Interviewer: What surface does the binder cover on this target, a DUF7768 domain-containing protein from Bacillota?

Designer: The region in question comprises the target's strands and their flanking helices. Every structure and binding effect here is a computed best guess, not a measurement.

Interviewer: The target sequence is: MCSPYAGDVEENIRKACAYCRYTVDQGYIPLAPHLYLPQFLDEESERELALFMDIALLSRCVELWVFGDVISAGMEKEIQYAQRKGKTIRYINEVK

The starting minibinder is: MKYYAAFVLDSEDPEATEKFREAFEKAIDSSDSETGLVIFIILYTVYILLEILEDDDDFDDIAEELD

Co-folded model of the target and the binder:
């Protein structure tokens, strides 16, 4: 059985890689939990664990860069955490 | 549409930043361009996460934020 979602996965990976390259070009070290966690976590049944790992990674970061224009419920929690800790939040919409 | 976020480390250690850049370029040379980059970023993210979980103070702080 072929997955009908194979093309979407490749597009998401390409975007994440482009965002990481952009961050490196600005002189920063990126972490990409959205590229990393779906490799081995079930987003539905393991959402609390995924959120824990996201916050753990964000706690070591000075900034949260948001690419795109749609904010999910998980993203809201990450943004709220960054705001509470006084981290810089940037919204980057230069990508299509 | 899925959102994308990059969590940004600020390295106060130029040597650490240079080591990251060297590993980044080596990963690209070792594989095709996208596969090598994906593998490198995943491994680096896991490395950072393991470092955080090894530190008891960081673990407790994070657990409190989720409650």
């Amino acid at each position: 059985m072929c997955s009908p979602y194979a093309g979407d996965v490749e597009e998401n990976i390409r975007k994440a890689c482009a965002y990481c390259r952009y961050t490196v070009d600005q002189g920063y070290i990126p972490l990409a939990p959205h590229l990393y966690l779906p490799q081995f976590l079930d987003e539905e049944s393991e959402r609390e664990l995924a959120l824990f790992m996201d916050i753990a990674l964000l706690s070591r970061c000075v900034e949260l860069w948001v690419f795109g224009d749609v904010i999910s419920a998980g993203m809201e929690k990450e943004i709220q955490y960054a705001q509470r800790k006084g981290k810089t939040i940037r919204y980057i919409n230069e990508v299509k | 549409m899925k959102y994308y976020a990059a969590f940004v480390l600020d390295s106060e250690d130029p040597e650490a930043t240079e080591k990251f850049r060297e590993a980044f370029e080596k990963a690209i040379d070792s594989s095709d361009s996208e596969t090598g980059l994906v593998i490198f970023i995943i491994l680096y993210t896991v490395y950072i996460l393991l470092e955080i979980l090894e530190d008891d103070d960081d673990f407790d702080d994070i657990a409190e934020e989720l409650d």

Each round changes the incumbent, the best binder so far. Does Val8Ile + Arg21Tyr diminish binding?

Designer: Yes, the prediction is weaker. Neither the start nor this variant settles into a reliable position, so contacts offer no explanation.

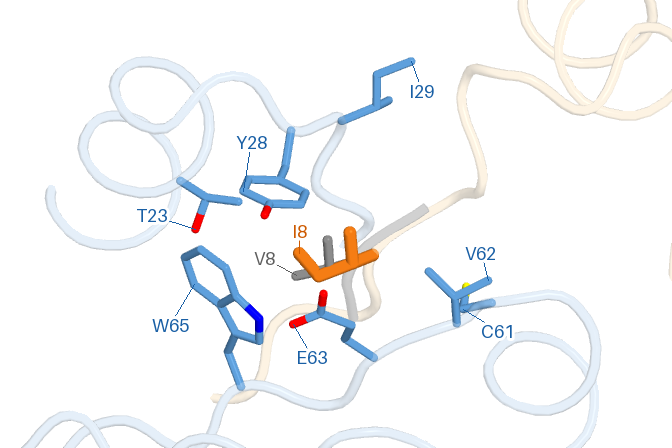
Val8Ile near target Tyr28, Glu63 and Trp65, with the old side chain gray, the new one orange and target residues blue. Here and below, any dashes link polar atoms that lie close in one sampled model; the description keeps to bonds found in a majority of the models.

Interviewer: Does Lys2Arg + Phe24Leu bind less well than the incumbent?

Designer: Yes, less well in the model. Its placement is still too uncertain to interpret.

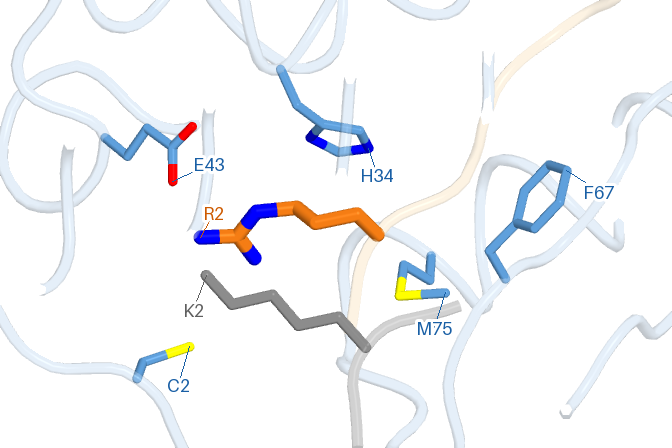
Lys2Arg near target His34 and Phe67, with the old binder overlaid on the new pose.

Interviewer: Is Ala6Ile + Ile28Leu an improvement or a liability?

Designer: A predicted improvement, and both are kept. A defined interface appears: the binder's strand hydrogen-bonds to the backbone of target Trp65, and Ile6 nestles against target Tyr19, Thr23, Pro30, Ala32 and Phe67. Leu28 only grazes target Arg21. Isoleucine plausibly fills a hydrophobic hollow that alanine cannot, though neither change is isolated.

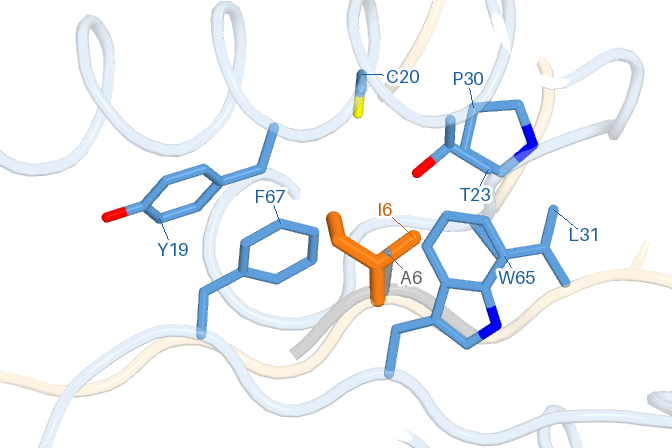
Ala6Ile among target Tyr19, Pro30 and Phe67.

Interviewer: Rate Lys2Asn + Val38Met for affinity.

Designer: Positive, by prediction, and both carry forward. Val38 only skims target Ile13 and Cys17, whereas the longer methionine rests against Ile13. Asn2 brushes target Phe67, Gly68 and Asp69, where lysine has no lasting contact.

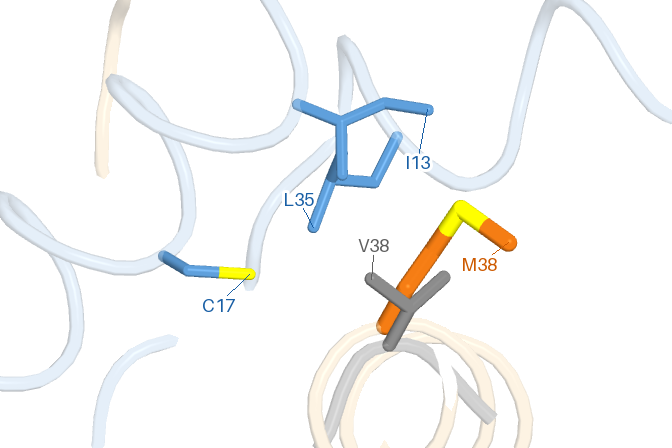
Val38Met beside target Ile13, Cys17 and Leu35.

Interviewer: Would Met1Ser + Val8Ile be a gain or a loss?

Designer: A computed gain, giving a new incumbent. Ile8 keeps valine's contacts with target Tyr28, Glu63 and Trp65, perhaps filling that aromatic space better. Position 1 makes no consistent contact either way. Val8Ile's earlier loss came with a different partner and background.

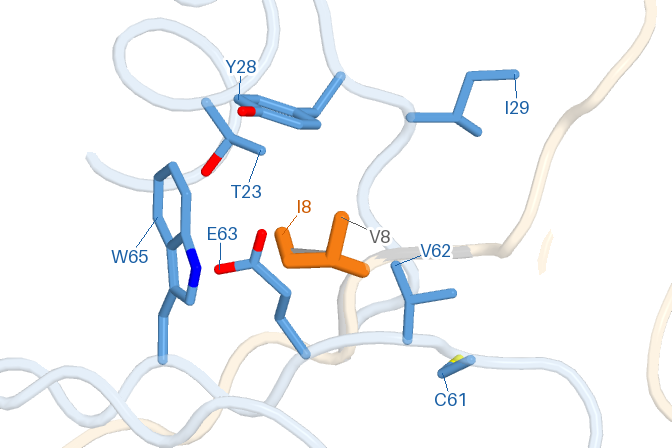
Val8Ile beside target Tyr28, Glu63 and Trp65.

Interviewer: Does Tyr4Asn + Asp58Leu leave binding better or worse?

Designer: Worse, the model says. Asn4 gains hydrogen bonds to the target backbone but gives up tyrosine's reach to target Asn12, Lys15, Ala16 and His34. Leu58 still touches target Arg60 but cannot form aspartate's salt bridge.

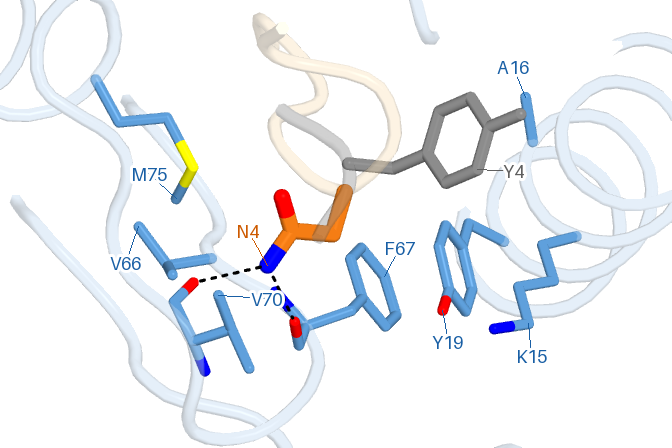
Tyr4Asn near target Lys15, Tyr19 and Phe67.

Interviewer: Is binding diminished with Tyr44Leu + Ile62Val?

Designer: Yes, in the prediction. Leu44 keeps target Leu31 but loses Ile29. Val62 retains target Phe52, Ile55 and Ala56, with less bulk. Both smaller side chains may cover hydrophobic surface less fully.

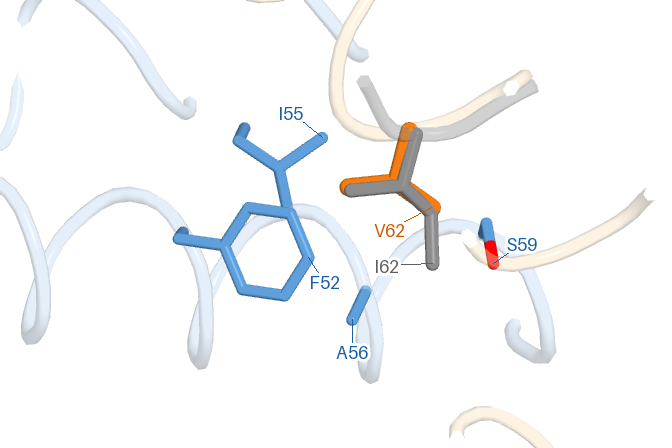
Ile62Val facing target Phe52, Ile55 and Ala56.

Interviewer: Does Ile42Met + Glu65Ile bind less well?

Designer: Yes, far less well in the model. Ile65 forfeits glutamate's salt bridges to target Arg84 and Lys85, and Met42 loses target Leu35. That basic patch probably prefers an acid, though either change could matter.

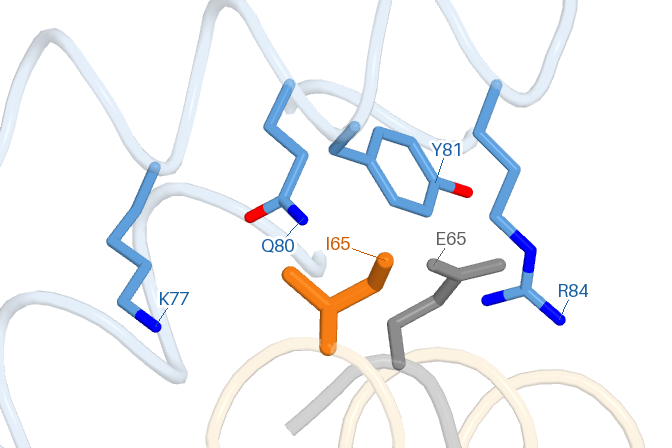
Glu65Ile near target Tyr81 and Arg84, with the old binder overlaid on the new pose.

Interviewer: Does Leu37Val + Thr45Ser help or hurt?

Designer: It is predicted to help, and becomes the incumbent. Val37 stays against target Cys17. Ser45 keeps target Tyr36 but loses Leu57 and a hydrogen bond to Ala32's backbone. Those contacts don't explain the gain; smaller residues might let the binder's helix sit more comfortably.

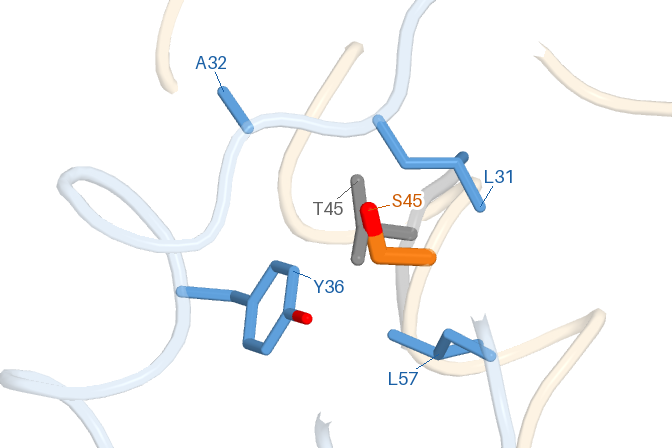
Thr45Ser near target Ala32, Tyr36 and Leu57.

Interviewer: Is Tyr4Asn + Ile62Val positive, negative or null?

Designer: Negative, as modelled. Asn4 again abandons target Asn12, Lys15, Ala16 and His34, while Val62 keeps isoleucine's partners. Extra backbone hydrogen bonds seem a poor trade for the broad ring, although Tyr4Asn never appears alone.

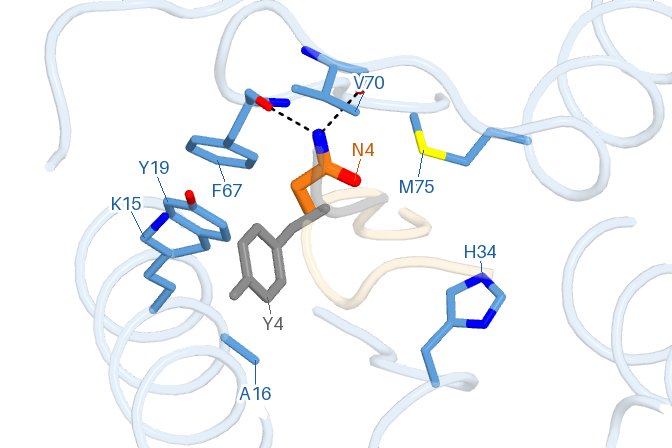
Tyr4Asn near target Ala16, Tyr19 and His34.

Interviewer: Phe40Tyr + Leu66Val: gain or loss?

Designer: A large predicted loss. Position 40 has no lasting target contact either way, and Val66 adds target Ile55 to Leu51 and Phe52. Binder Tyr4 and Ile42 shed contacts, but the cause is unclear.

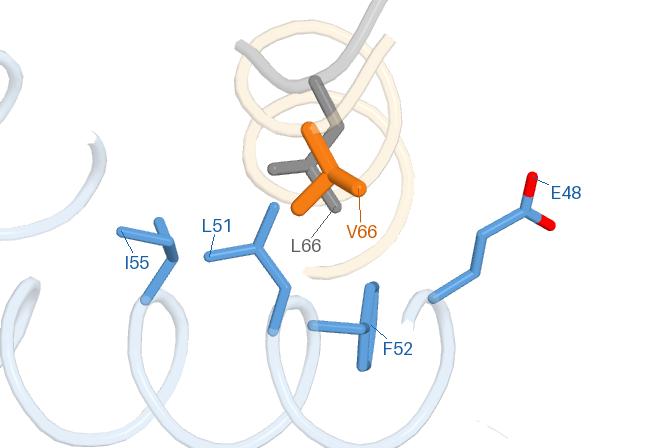
Leu66Val beside target Leu51, Phe52 and Ile55.

Interviewer: Is Ala5Leu + Val37Met better or worse?

Designer: Neither; computed binding is about equal, so the incumbent stays. Leu5 adds target Leu64 and Val66 to Met75, and Met37 adds target Arg21 to Cys17. There seems to be room for bulk, without a net reward.

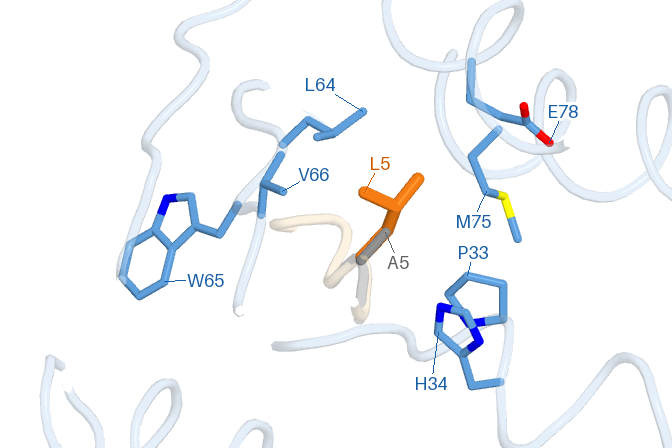
Ala5Leu near target Leu64, Val66 and Met75.

Interviewer: Does Leu9Phe + Glu34Lys diminish binding?

Designer: Yes, sharply in the prediction. Phe9 adds target Leu31 and Cys61, but binder Asp10 loses its backbone hydrogen bond to target Arg60, so the ring may crowd the strand. Lys34 replaces an acid beside target Arg14 with a potentially repelling positive charge.

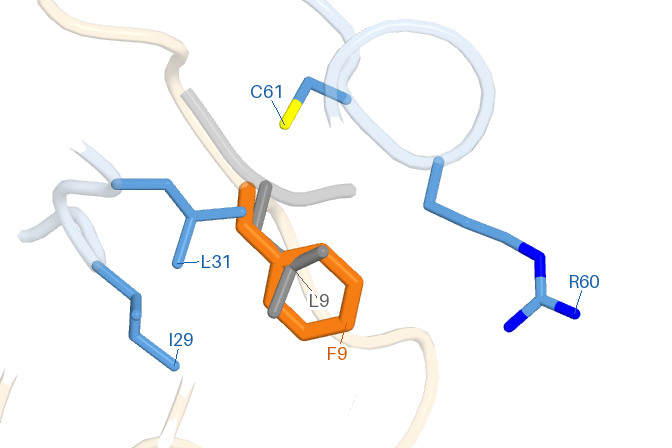
Leu9Phe among target Ile29, Leu31, Arg60 and Cys61.

Interviewer: Does Asn2Leu + Phe20Trp bind less well?

Designer: Yes, much less well, as computed. Phe20 lies against target Ile29 and Pro30; tryptophan loses both, perhaps being too large for the space. Position 2 touches the target only lightly either way.

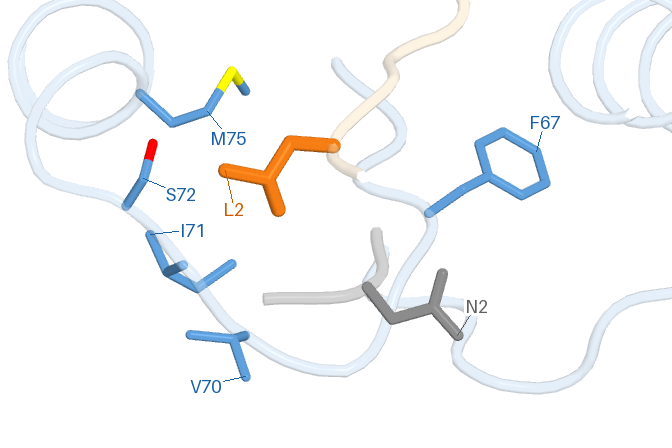
Asn2Leu near target Phe67 and Val70, with the old binder overlaid on the new pose.

Interviewer: Is Asp10Ile + Ile62Met an asset or a liability?

Designer: A major predicted liability. Ile10 picks up target Tyr28 but loses Cys61 and the backbone hydrogen bond to Arg60, possibly by reshaping the binder's loop. Met62 keeps isoleucine's partners and adds target Ser59.

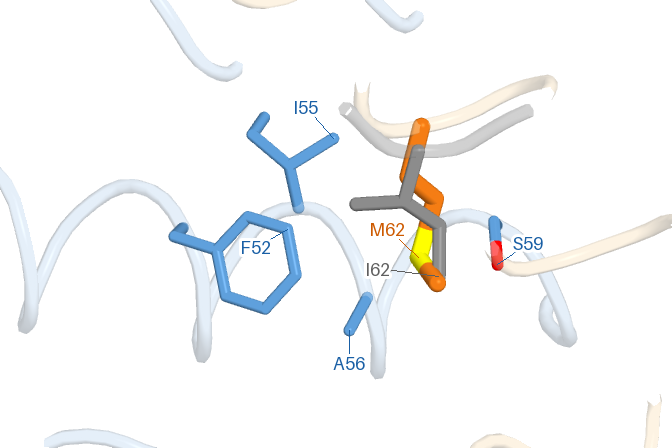
Ile62Met facing target Phe52, Ile55 and Ser59.

Interviewer: How would you rate Phe7Val + Ser45Gln?

Designer: Strongly negative in the model. Phe7 sits among target Pro33, Asp54, Leu58, Cys61 and Leu64; valine loses Asp54 and Leu64, probably underfilling that pocket. Gln45 trades target Tyr36 for Leu31, Ala32 and Leu57, and may crowd the site.

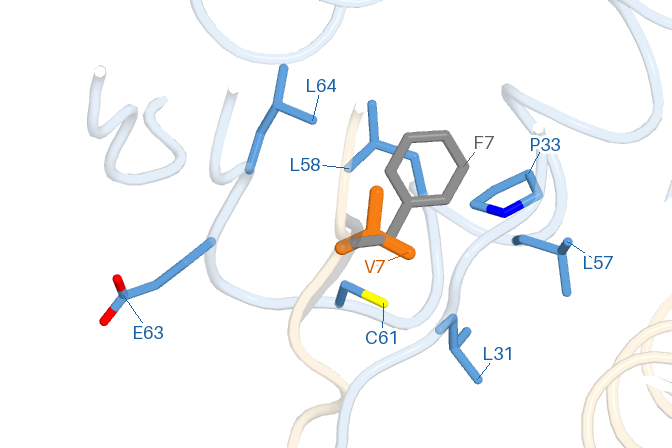
Phe7Val among target Pro33, Leu58 and Leu64.

Interviewer: Would Ile6Gly + Asp10Ser gain or lose?

Designer: It is expected to lose heavily. Glycine gives up isoleucine's hydrophobic contacts and the backbone hydrogen bond to target Trp65, while Ser10 lets go of target Arg60, Cys61 and Val62. The strand probably loses its grip at both places.

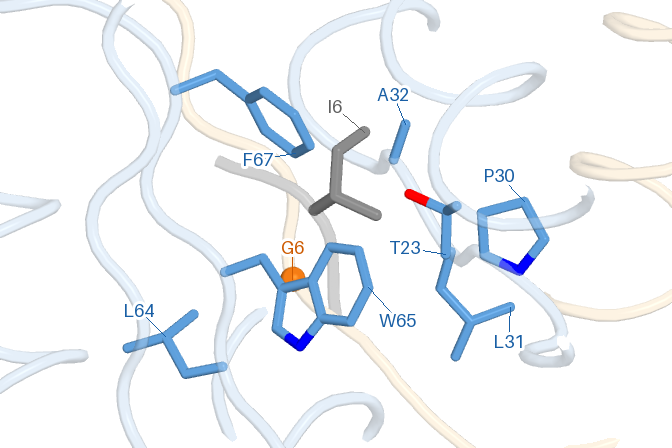
Ile6Gly near target Pro30, Trp65 and Phe67.

Interviewer: Does Phe7Leu + Ile62Tyr come out better or worse?

Designer: Far worse, by prediction. Leu7, like valine, misses target Asp54 and Leu64, again suggesting the pocket suits a ring. Tyr62 hydrogen-bonds to target Ser59 but loses Ile55.

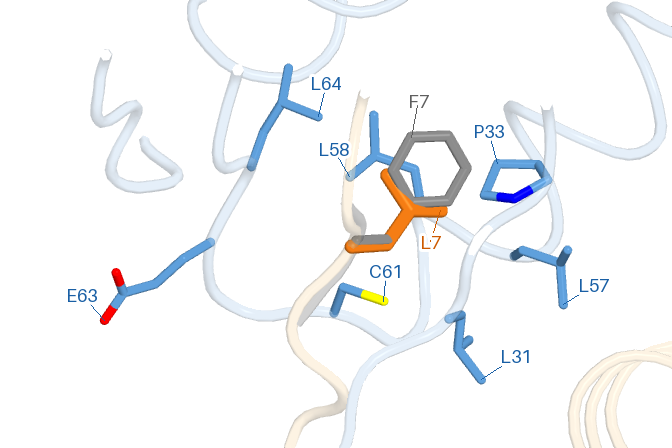
Phe7Leu among target Pro33, Leu58 and Leu64.

Interviewer: Is binding diminished by Arg21Val + Leu49Ile?

Designer: Yes, greatly in the model. Val21 still touches target Val24 but cannot make arginine's hydrogen bond to its backbone. Ile49 adds target Tyr36 to Met53 and Leu57, while binder Ile52 loses Leu57. The lost bond or the altered branching could be responsible.

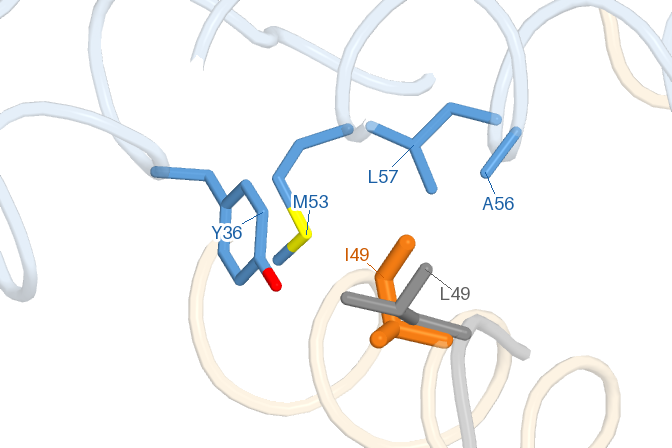
Leu49Ile beside target Tyr36, Met53 and Leu57.

Interviewer: Which design is best overall?

Designer: The incumbent carrying Met1Ser + Lys2Asn + Ala6Ile + Val8Ile + Ile28Leu + Leu37Val + Val38Met + Thr45Ser. It is predicted to bind far better than the start, with a confidently modelled interface.

Its sequence is: SNYYAIFILDSEDPEATEKFREAFEKALDSSDSETGVMIFIILYSVYILLEILEDDDDFDDIAEELD

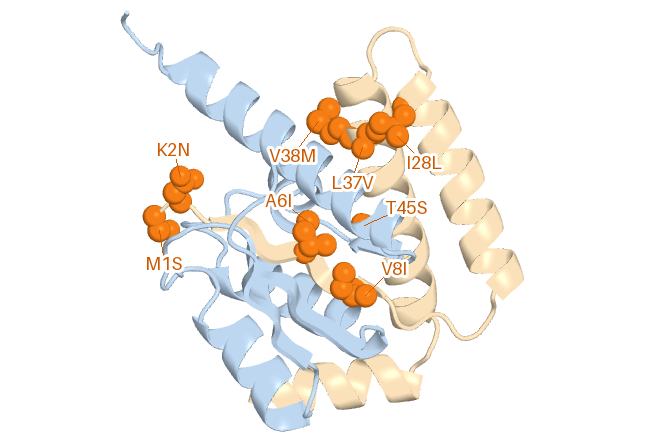
The final complex, with the target pale blue, the binder pale orange and side chains that differ from the start as orange spheres.

Interviewer: What does this target want from a binder?

Designer: The predictions favor a strand hydrogen-bonded to target backbone on both sides, along Ile29 to His34 and Arg60 to Phe67. On the binder, that strand carries aromatics at 4 and 7 and isoleucines at 6 and 8, followed by Leu9 and Asp10.

The binder's helices add hydrophobic cover through Phe20, Met38, Ile42, Leu49, Ile62 and Leu66, with a small residue at 45. Binder Arg21 supplies a hydrogen bond, and acids at 34, 58 and 65 face the target's basic residues.

The models argue against shrinking the side chains at 4, 6 and 7, enlarging 9 or 20, or removing those acids. Since the changes come in pairs, each preference is an inference, and added contacts alone often bring no predicted gain.